A phenylalanine near the start of the target's chain sits ringed by side chains from the starting binder. It belongs to a greasy helix that forms one side of the site, while a sheet bearing both charged and nonpolar residues forms another. The target is carbon monoxide dehydrogenase from Bacillales, possibly a single domain of it, and the binder is a helical minibinder of 86 residues. All structures and changes in binding here are predicted, not measured.

Target sequence: MKKRFLIVLLLTGALINISINETVNAQSSDSPQPLEEFFPKIGYKTVESALKDFEQHYKKELKLPLRVPPISFTHRFGRFNNLDGDMNDTFELTMISDQFPQNHFKIDVRPVQHKIPFKKYISKVLKLKNGSDAAYINNPRFGFNMLVFERDGWQYMFGVDRDVSDKVTSEVLIEIANSIDYTNESIS

Starting binder, the initial running best: MTPEEVAKKFDEIFDSSDDDSPETLIEMAKKLWSLFKEVQGDPELRDALKKAKVAKMKRENPEYGDRGERIAKIFFMEIQWGVIVR

Here is the predicted structure of the unmutated complex.
């Protein structure tokens, strides 16, 4: 039985040429490989390690939210995307569930100098606790509902699968964004 | 482009070669990325692509069952995110 379809999906998601010979040559069972085996092969690692790489690359601290969406996840990964060309040098976080595939949460961070403009698609503008604006995007043009905001020289973009938007609302995303200012003492 | 053309392009990407070399798999991935970019702004075309994925998974990898379909959806969403932010 060929696994090429899943392998091509994986490669497309990563847009990187990693360990493809390992994946092809390591075919074994009729079961799909576990997510913890696939995601590292396309450059995902711990959030802490990816964060360190990103901060070292830009010589600047990146603060991440201390809250997460109130839905079930089974895996949490970070990735520093240092591809050719400066425009794709980003920090990426993904939270996923191998039981509930719609439970899919993304964070993308990049310098505001390379920000993605979403003005055309803004559904509403919300206020963060720090008084700045956040753009909420709830548009069927995208497979994700998104919250986009800038702070500390970074553009943050949060995304959730539209299929969980009833549980992960714009208010939930704002609470997550506000948690960037929390301390570990506040959470723990 | 129409939903039928999306489904046809999707199948052609994978049917263009029976070669599983790394170079060929990477070329298929690049073509699939381009197709995702073409459809990202149109919910009807994205739905056609989603349906083509489900059909291909069931046709070619039925032994993976619901687990395989869940994994394929996770990867599809990763690709969709990628084309939004890149």
């Amino acid at each position: 039985m060929k696994k090429r379809f899943l392998i091509v999906l994986l490669l497309t998601g990563a847009l990187i040429n990693i360990s493809i010979n390992e994946t092809v040559n390591a075919q074994s069972s009729d079961s799909p490989q576990p997510l913890e085996e696939f995601f590292p092969k396309i450059g995902y690692k711990t959030v802490e390690s990816a964060l360190k790489d990103f901060e070292q690359h830009y010589k600047k601290e990146l603060k991440l939210p201390l809250r997460v969406p109130p839905i079930s996840f089974t895996h949490r990964f970070g990735r520093f995307n240092n591809l050719d060309g400066d425009m794709n040098d980003t920090f990426e976080l993904t939270m996923i569930s191998d039981q509930f595939p719609q439970n899919h949460f993304k964070i993308d961070v990049r310098p505001v100098q390379h920000k993605i403009p979403f003005k055309k698609y803004i559904s509403k503008v919300l206020k963060l606790k720090n008084g700045s604006d956040a753009a909420y995007i709830n548009n069927p043009r995208f497979g994700f509902n998104m919250l986009v905001f800038e702070r500390d020289g970074w553009q943050y973009m949060f995304g959730v699968d539209r299929d969980v938007s009833d549980k992960v609302t714009s208010e939930v995303l704002i609470e997550i964004a506000n948690s960037i200012d929390y301390t570990n003492e506040s959470i723990s | 482009m129409t939903p039928e053309e999306v489904a046809k392009k999707f199948d052609e990407i994978f049917d263009s070669s029976d070669d599983d070399s790394p170079e060929t798999l990477i070329e298929m991935a690049k073509k699939l990325w381009s197709l995702f970019k073409e459809v990202q702004g149109d919910p009807e075309l994205r739905d056609a692509l989603k349906k083509a994925k489900v059909a291909k998974m069931k046709r070619e990898n039925p032994e993976y069952g619901d687990r395989g379909e869940r994994i394929a959806k996770i990867f599809f969403m990763e690709i969709q995110w990628g084309v939004i932010v890149r």

## Design 1: M57W

Met57, in the binder's third helix, rests against that phenylalanine, the target's Phe5. With M57W, the design is likely a far poorer binder than the running best.

The tryptophan reaches the target's Leu6 as well as Phe5, but the binder's Tyr64 loses Leu6 and its Asn61 loses a hydrogen bond to the target's Lys2 backbone. The bulky ring may gain its contact at its neighbors' expense. Met57 stays.

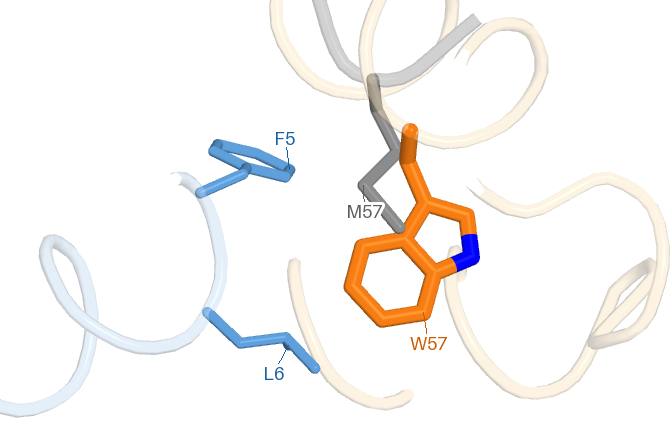
M57W beside the target's Phe5 and Leu6, with the old side chain gray, the new one orange and target residues blue. Only one of the repeated predictions is pictured each time, with dashes for its possible hydrogen bonds; the text follows the consensus of the predictions, so the two can differ.

## Design 2: R70M and I79H

Both edits lie in the binder's fourth helix. Arg70 hydrogen-bonds to the target's Asp98 backbone and lies along Gln99 and Pro101, while Ile79 packs against the target's Leu9 and Thr12. The R70M/I79H variant is predicted to be much less able to bind the target.

Met70 keeps the packing but cannot donate the hydrogen bond, and the more polar His79 retains only Leu9. Either change could be costly, and neither is kept.

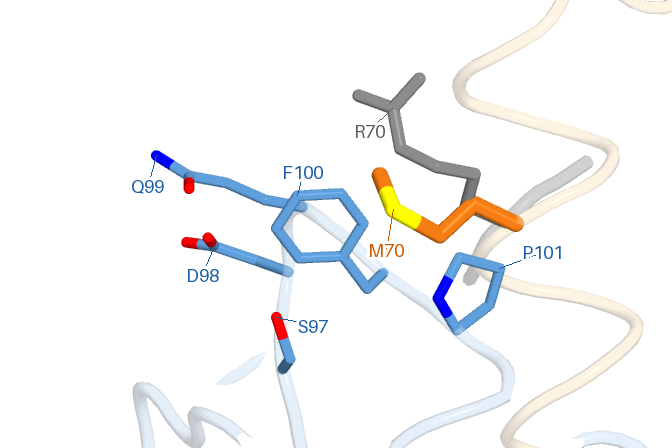
R70M beside the target loop from Ser97 to Pro101.

## Design 3: W33Y and G82Q

Trp33, in the binder's second helix, touches the target's Thr12. Gly82, in the fourth, has no lasting contact. The model says W33Y with G82Q strengthens the interface.

Tyr33 keeps Thr12 and adds the target's Leu15, while Gln82 hydrogen-bonds to the target's Glu92. Better packing along the target helix and a new polar link are both plausible reasons, and this design cannot separate them. It becomes the running best.

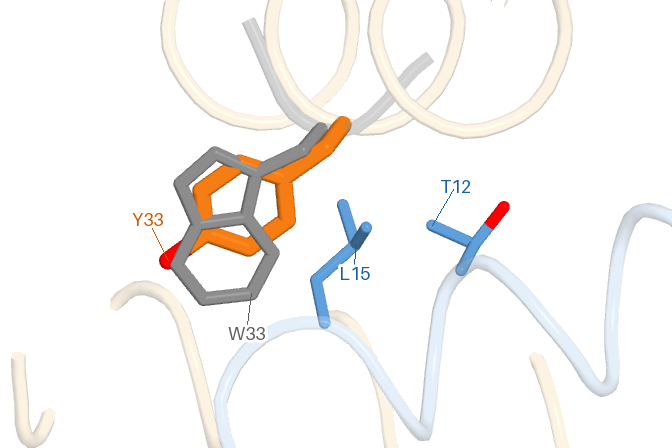
W33Y beside the target's Thr12 and Leu15.

## Design 4: Y64F and K73Y

The binder's loop residue Tyr64 touches the target's Leu6 and Asp30 through Pro32. Lys73, in the fourth helix, lies against the target's Pro101 and Gln102 and forms salt bridges with Asp161 and Asp163. With the running best as the baseline, Y64F with K73Y sharply lowers predicted affinity.

Phe64 loses Asp30. Tyr73 loses Gln102 and trades the salt bridges for hydrogen bonds. A neutral ring may suit this acidic patch less than a flexible cation does, though Y64F could contribute. Both edits are dropped.

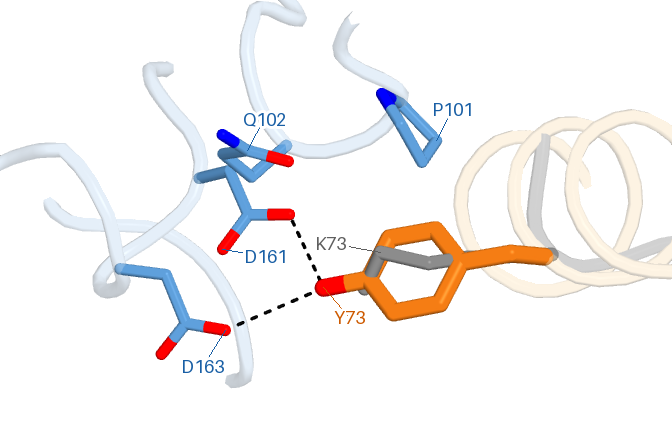
K73Y among the target's Pro101, Gln102, Asp161 and Asp163.

## Design 5: G41A and R70K

The binder's Gly41, in a loop, only grazes the target's Arg141, and its Arg70 still bonds to the target's Asp98 backbone. Placed in the running best, G41A with R70K seems strongly unfavorable to modelled binding.

Ala41 adds no real contact, and Lys70 keeps the charge but loses the hydrogen bond. The binder also shifts, pulling its Phe10 and Phe14 off the target's Phe5. Both replacements of Arg70 lose the same bond, which hints that its longer, forked side chain matters, but neither comes alone, and alanine could strain the loop. The running best stands.

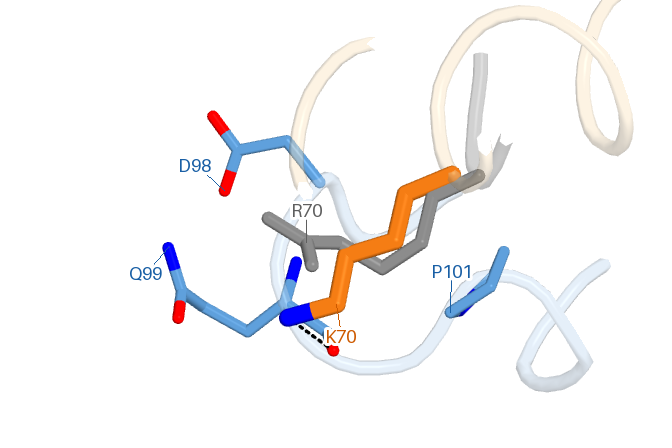
R70K beside the target's Asp98, Gln99 and Pro101.

## Design 6: F75Q

Phe75, in the binder's fourth helix, sits among the target's Leu9, Leu10, Phe38 and Phe39. The F75Q edit boosts predicted affinity.

Gln75 keeps only Phe38, so its own contacts do not explain the gain. Elsewhere, the binder's Lys30, Lys53 and Met57 pick up the target's Leu15, Leu9 and Leu6, respectively, even as its Lys73 loses the salt bridge to Asp161. Removing the ring may let the target helix settle against the binder. F75Q is carried forward.

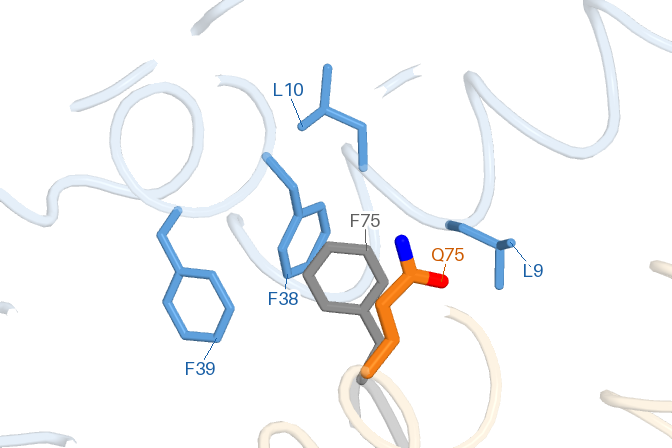
F75Q among the target's Leu9, Leu10, Phe38 and Phe39.

## Design 7: E78G and W81Y

Two fourth-helix residues of the binder face the target's sheet. Glu78 touches the target's Phe39, hydrogen-bonds to Tyr44 and forms salt bridges with Arg79 and Lys106. Trp81 spreads over the target's Lys106, Asp108, Phe144, Met146, Met157 and Gly159. With E78G and W81Y, the design is likely a much poorer binder than the running best.

The binder adopts a different pose, with Gly78 making no stable contact and Tyr81 lying on the target's Leu10, Phe39 and Ile42. The original pair probably anchors the helix, though their shares are unknown. Both original residues stay.

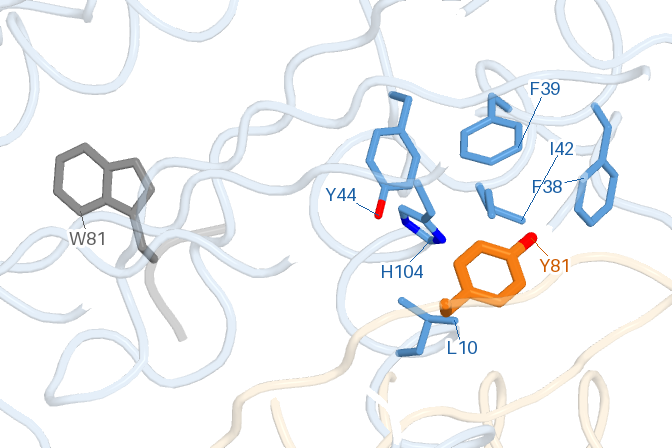
W81Y near the target's Leu10, Phe39 and Ile42, with the old binder laid onto the new pose.

## Design 8: D20S and K53V

The binder's loop residue Asp20 forms a salt bridge with the target's Arg4, and Lys53, in the third helix, leans on the target's Leu9. The D20S/K53V variant is predicted to be better able to bind the target.

Ser20 gives up the salt bridge and touches the target's Met1. Val53 keeps Leu9, and the binder's Leu25 and Glu60 gain packing on the same target helix. Valine plausibly suits a leucine neighbor better than lysine does, but the credit belongs to the pair, which joins the running best.

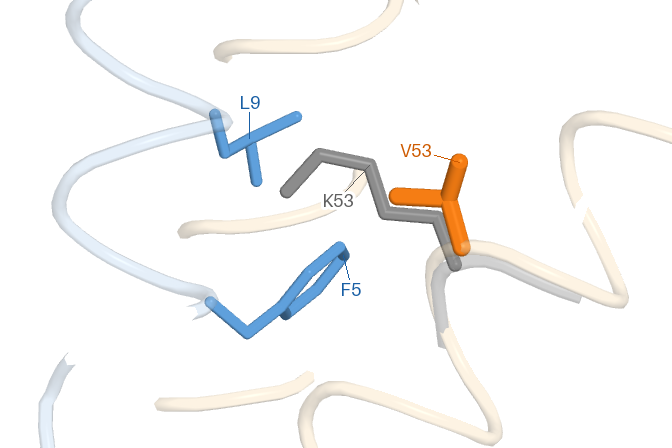
K53V beside the target's Phe5 and Leu9.

## Design 9: I71L and K73R

In the binder's fourth helix, Ile71 packs against the target's Leu35 and Phe38, and Lys73 now touches only Pro101. The model says I71L with K73R leaves the interface about as strong.

Leu71 keeps Leu35 but loses Phe38, and Arg73 still rests on Pro101. Each edit preserves the character of its side chain, which may be enough here. Neither is adopted.

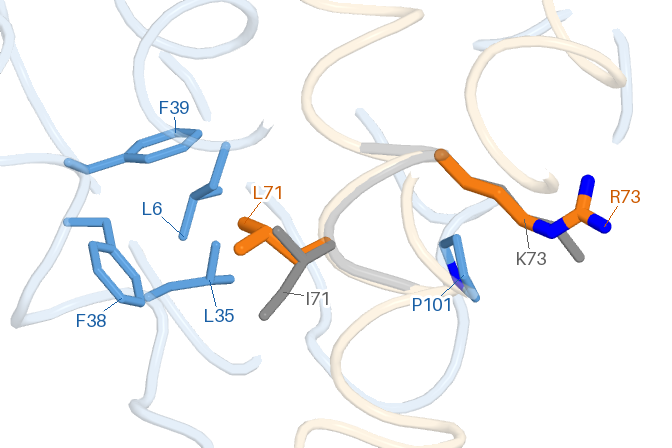
I71L and K73R near the target's Leu35, Phe38 and Pro101.

## Design 10: V85K

Val85, near the binder's end, packs against the target's Asp108 and Met157, and its backbone bonds to Arg110. Against the running best, V85K keeps predicted affinity near baseline.

Lys85 gains salt bridges with the target's Glu92 and Asp108 and a hydrogen bond to Thr90. It also loses Met157 and brings a positive charge close to Arg110, so gains and costs may cancel. Val85 stays.

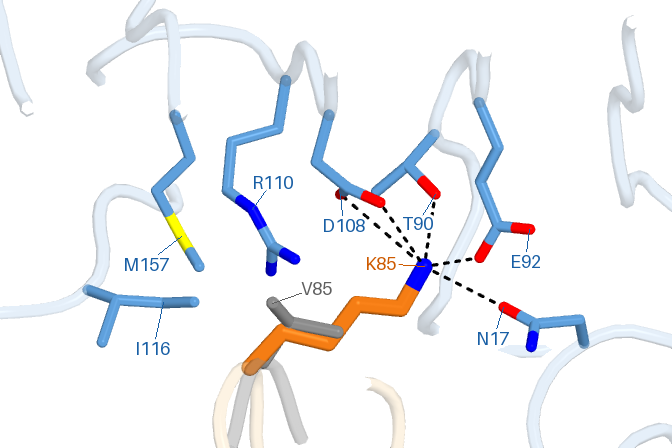
V85K among the target's Thr90, Glu92, Asp108, Arg110 and Met157.

## Design 11: I26V

Ile26, in the binder's second helix, touches the target's Ile20. It seems that I26V is inconsequential for modelled binding.

The shorter valine merely brushes the target's Leu11, Leu15 and Ile20, suggesting that this contact contributes little. The running best is unchanged.

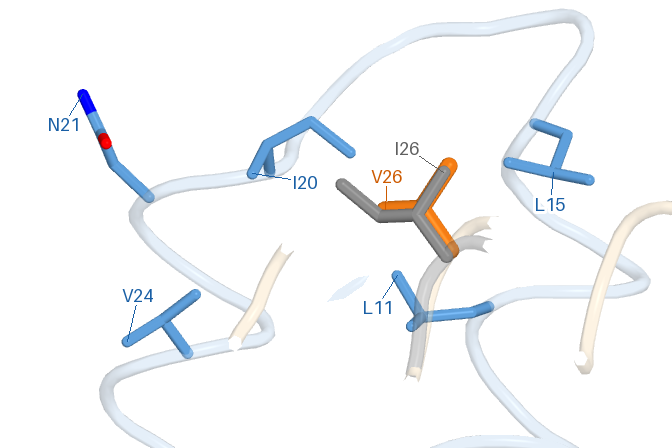
I26V near the target's Leu11, Leu15 and Ile20.

## Design 12: F10E and Y64F

Phe10, in the binder's first helix, rests on the target's Phe5. The binder's Tyr64 now touches the target's Leu6, Pro32, Gln33 and Phe38, with a hydrogen bond to the Gln33 backbone. Together, F10E and Y64F spare predicted affinity.

Glu10 hardly reaches Phe5, and Phe64 keeps only Leu6 and Pro32. The lost contacts appear dispensable. This points toward K73Y as the trouble in design 4, although the background has since changed. Neither edit is kept.

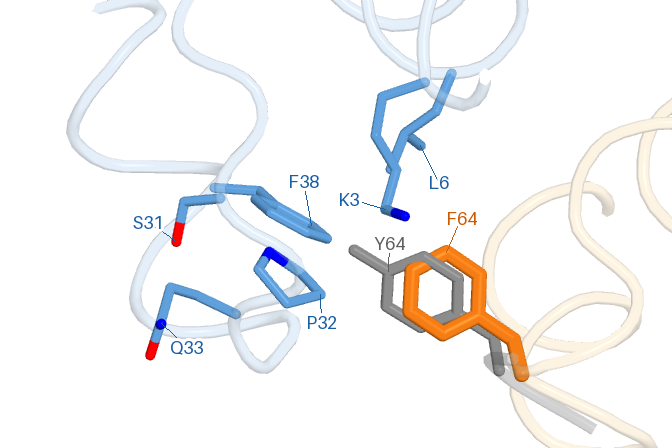
Y64F near the target's Leu6, Pro32, Gln33 and Phe38.

## Design 13: D19H and I74A

The binder's loop residue Asp19 makes a backbone hydrogen bond with the target's Arg4. Ile74, in the fourth helix, nestles among the target's Leu35, Ile96 and Pro101. With D19H and I74A, the design is likely a poorer binder than the running best.

His19 still bonds to Arg4, but the binder's Phe14 and Ser17 lose their backbone bonds to it. Ala74 scarcely reaches the target. An emptied nonpolar pocket is a reasonable explanation, as is a disturbed loop. Both edits are dropped.

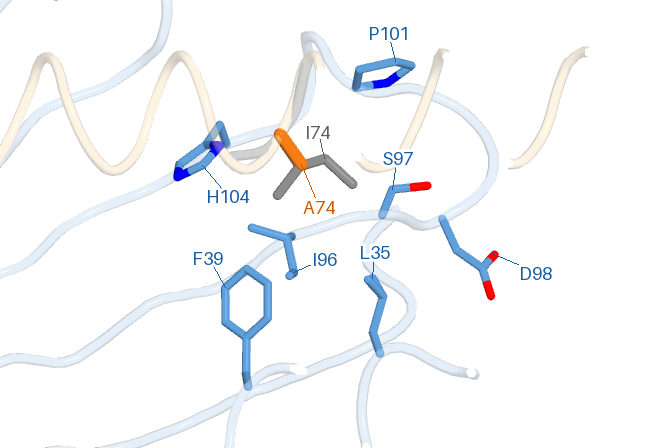
I74A among the target's Leu35, Ile96, Pro101 and His104.

## Design 14: Q82W

The binder's Gln82 hydrogen-bonds to the target's Glu92. The Q82W variant is expected to be about as able to bind the target.

Trp82 loses that bond and packs against the target's Ile16, Asn81 and Leu83, while the binder's Arg86 loses Ile16. The position seems to accept either a polar link or nonpolar packing. Gln82 stays.

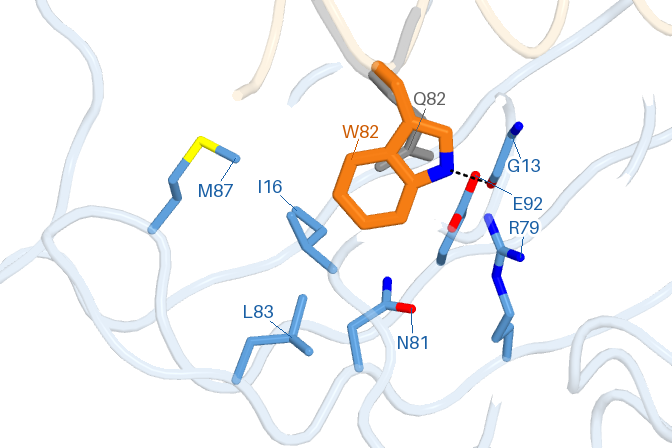
Q82W near the target's Ile16, Asn81, Leu83 and Glu92.

## Design 15: F14N and I84V

Phe14, in the binder's first helix, touches the target's Phe5 and Val8 and bonds to Arg4 through its backbone. Ile84, in the fourth, sits against the target's Phe118, Phe142 and Met146. The model says F14N with I84V leaves interface strength essentially intact.

Asn14 keeps only Phe5, and Val84 exchanges Met146 for Phe144. Valine probably still satisfies this aromatic patch, and a new hydrogen bond from the binder's Ser20 to Arg4 may offset the losses. Neither edit is adopted.

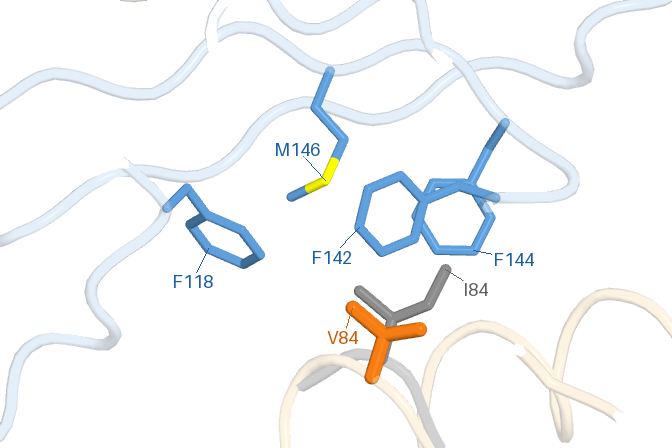
I84V among the target's Phe118, Phe142, Phe144 and Met146.

## Design 16: V83L

Val83, in the binder's fourth helix, makes no persistent contact with the target. Relative to the running best, V83L holds predicted affinity at about baseline.

Leu83 makes none either, which probably explains the indifference. Val83 stays.

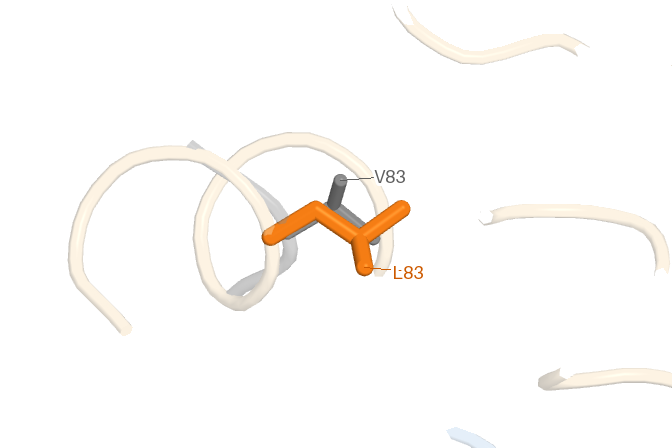
V83L, with no target residue close enough to be drawn.

## Design 17: P22M and N61R

Pro22, in the binder's second helix, touches the target's Val24, and the binder's loop residue Asn61 hydrogen-bonds to the target's Lys2 backbone. Placed in the running best, P22M with N61R seems to matter little for predicted binding.

Met22 packs against the target's Leu11 instead. Arg61 loses the hydrogen bond and lies against the target's Lys3, a like charge. New packing may balance these costs. Neither edit is carried forward.

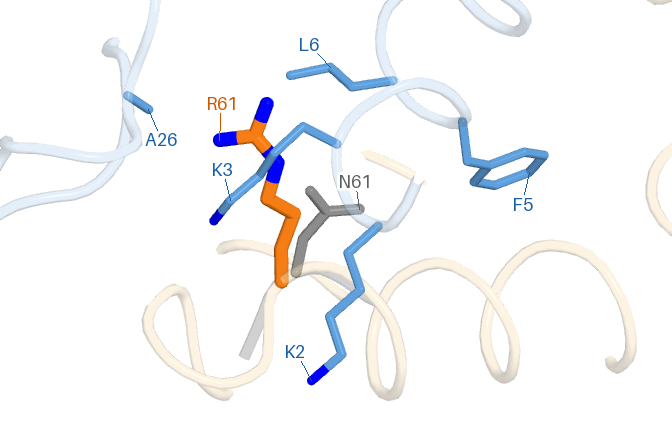
N61R near the target's Lys2, Lys3, Phe5 and Leu6.

## What this target wants

The overall best is design 8, carrying D20S, W33Y, K53V, F75Q and G82Q. It is predicted to bind far better than the starting binder, with a confidently modelled interface.

Final binder: MTPEEVAKKFDEIFDSSDDSSPETLIEMAKKLYSLFKEVQGDPELRDALKKAVVAKMKRENPEYGDRGERIAKIQFMEIQWQVIVR

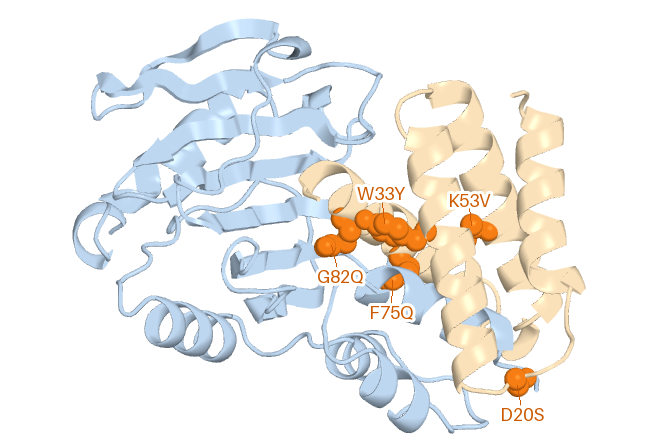
The whole final complex, with the target pale blue, the binder pale orange and side chains that differ from the start as orange spheres.

The predictions favor a fourth helix that keeps its hold on the target's sheet and nearby loops. On the binder, that means Glu78 pairing with the target's Lys106, a broad Trp81 ring over Phe144, Met146 and Met157, a substantial nonpolar side chain at 74, and Arg70 reaching the Asp98 backbone. All of these are inferred from paired edits.

Along the target's greasy helix, the predictions favor a good fit over sheer bulk: the binder's Tyr33 on Thr12 and Leu15, Val53 on Leu9, and Met57 on Phe5 and Leu6. Glutamine is preferred to phenylalanine at binder position 75, the only gain traced to a single edit, and in the final model it hydrogen-bonds to the target's Leu9 backbone.

Binder positions 26, 82, 83 and 85 tolerate the single edits tried, and extra salt bridges at 85 bring no predicted gain. The predictions argue against tryptophan at 57 and against changing Glu78 and Trp81 together. More tentatively, they disfavor replacing Arg70, placing tyrosine at 73 or trimming Ile74 to alanine.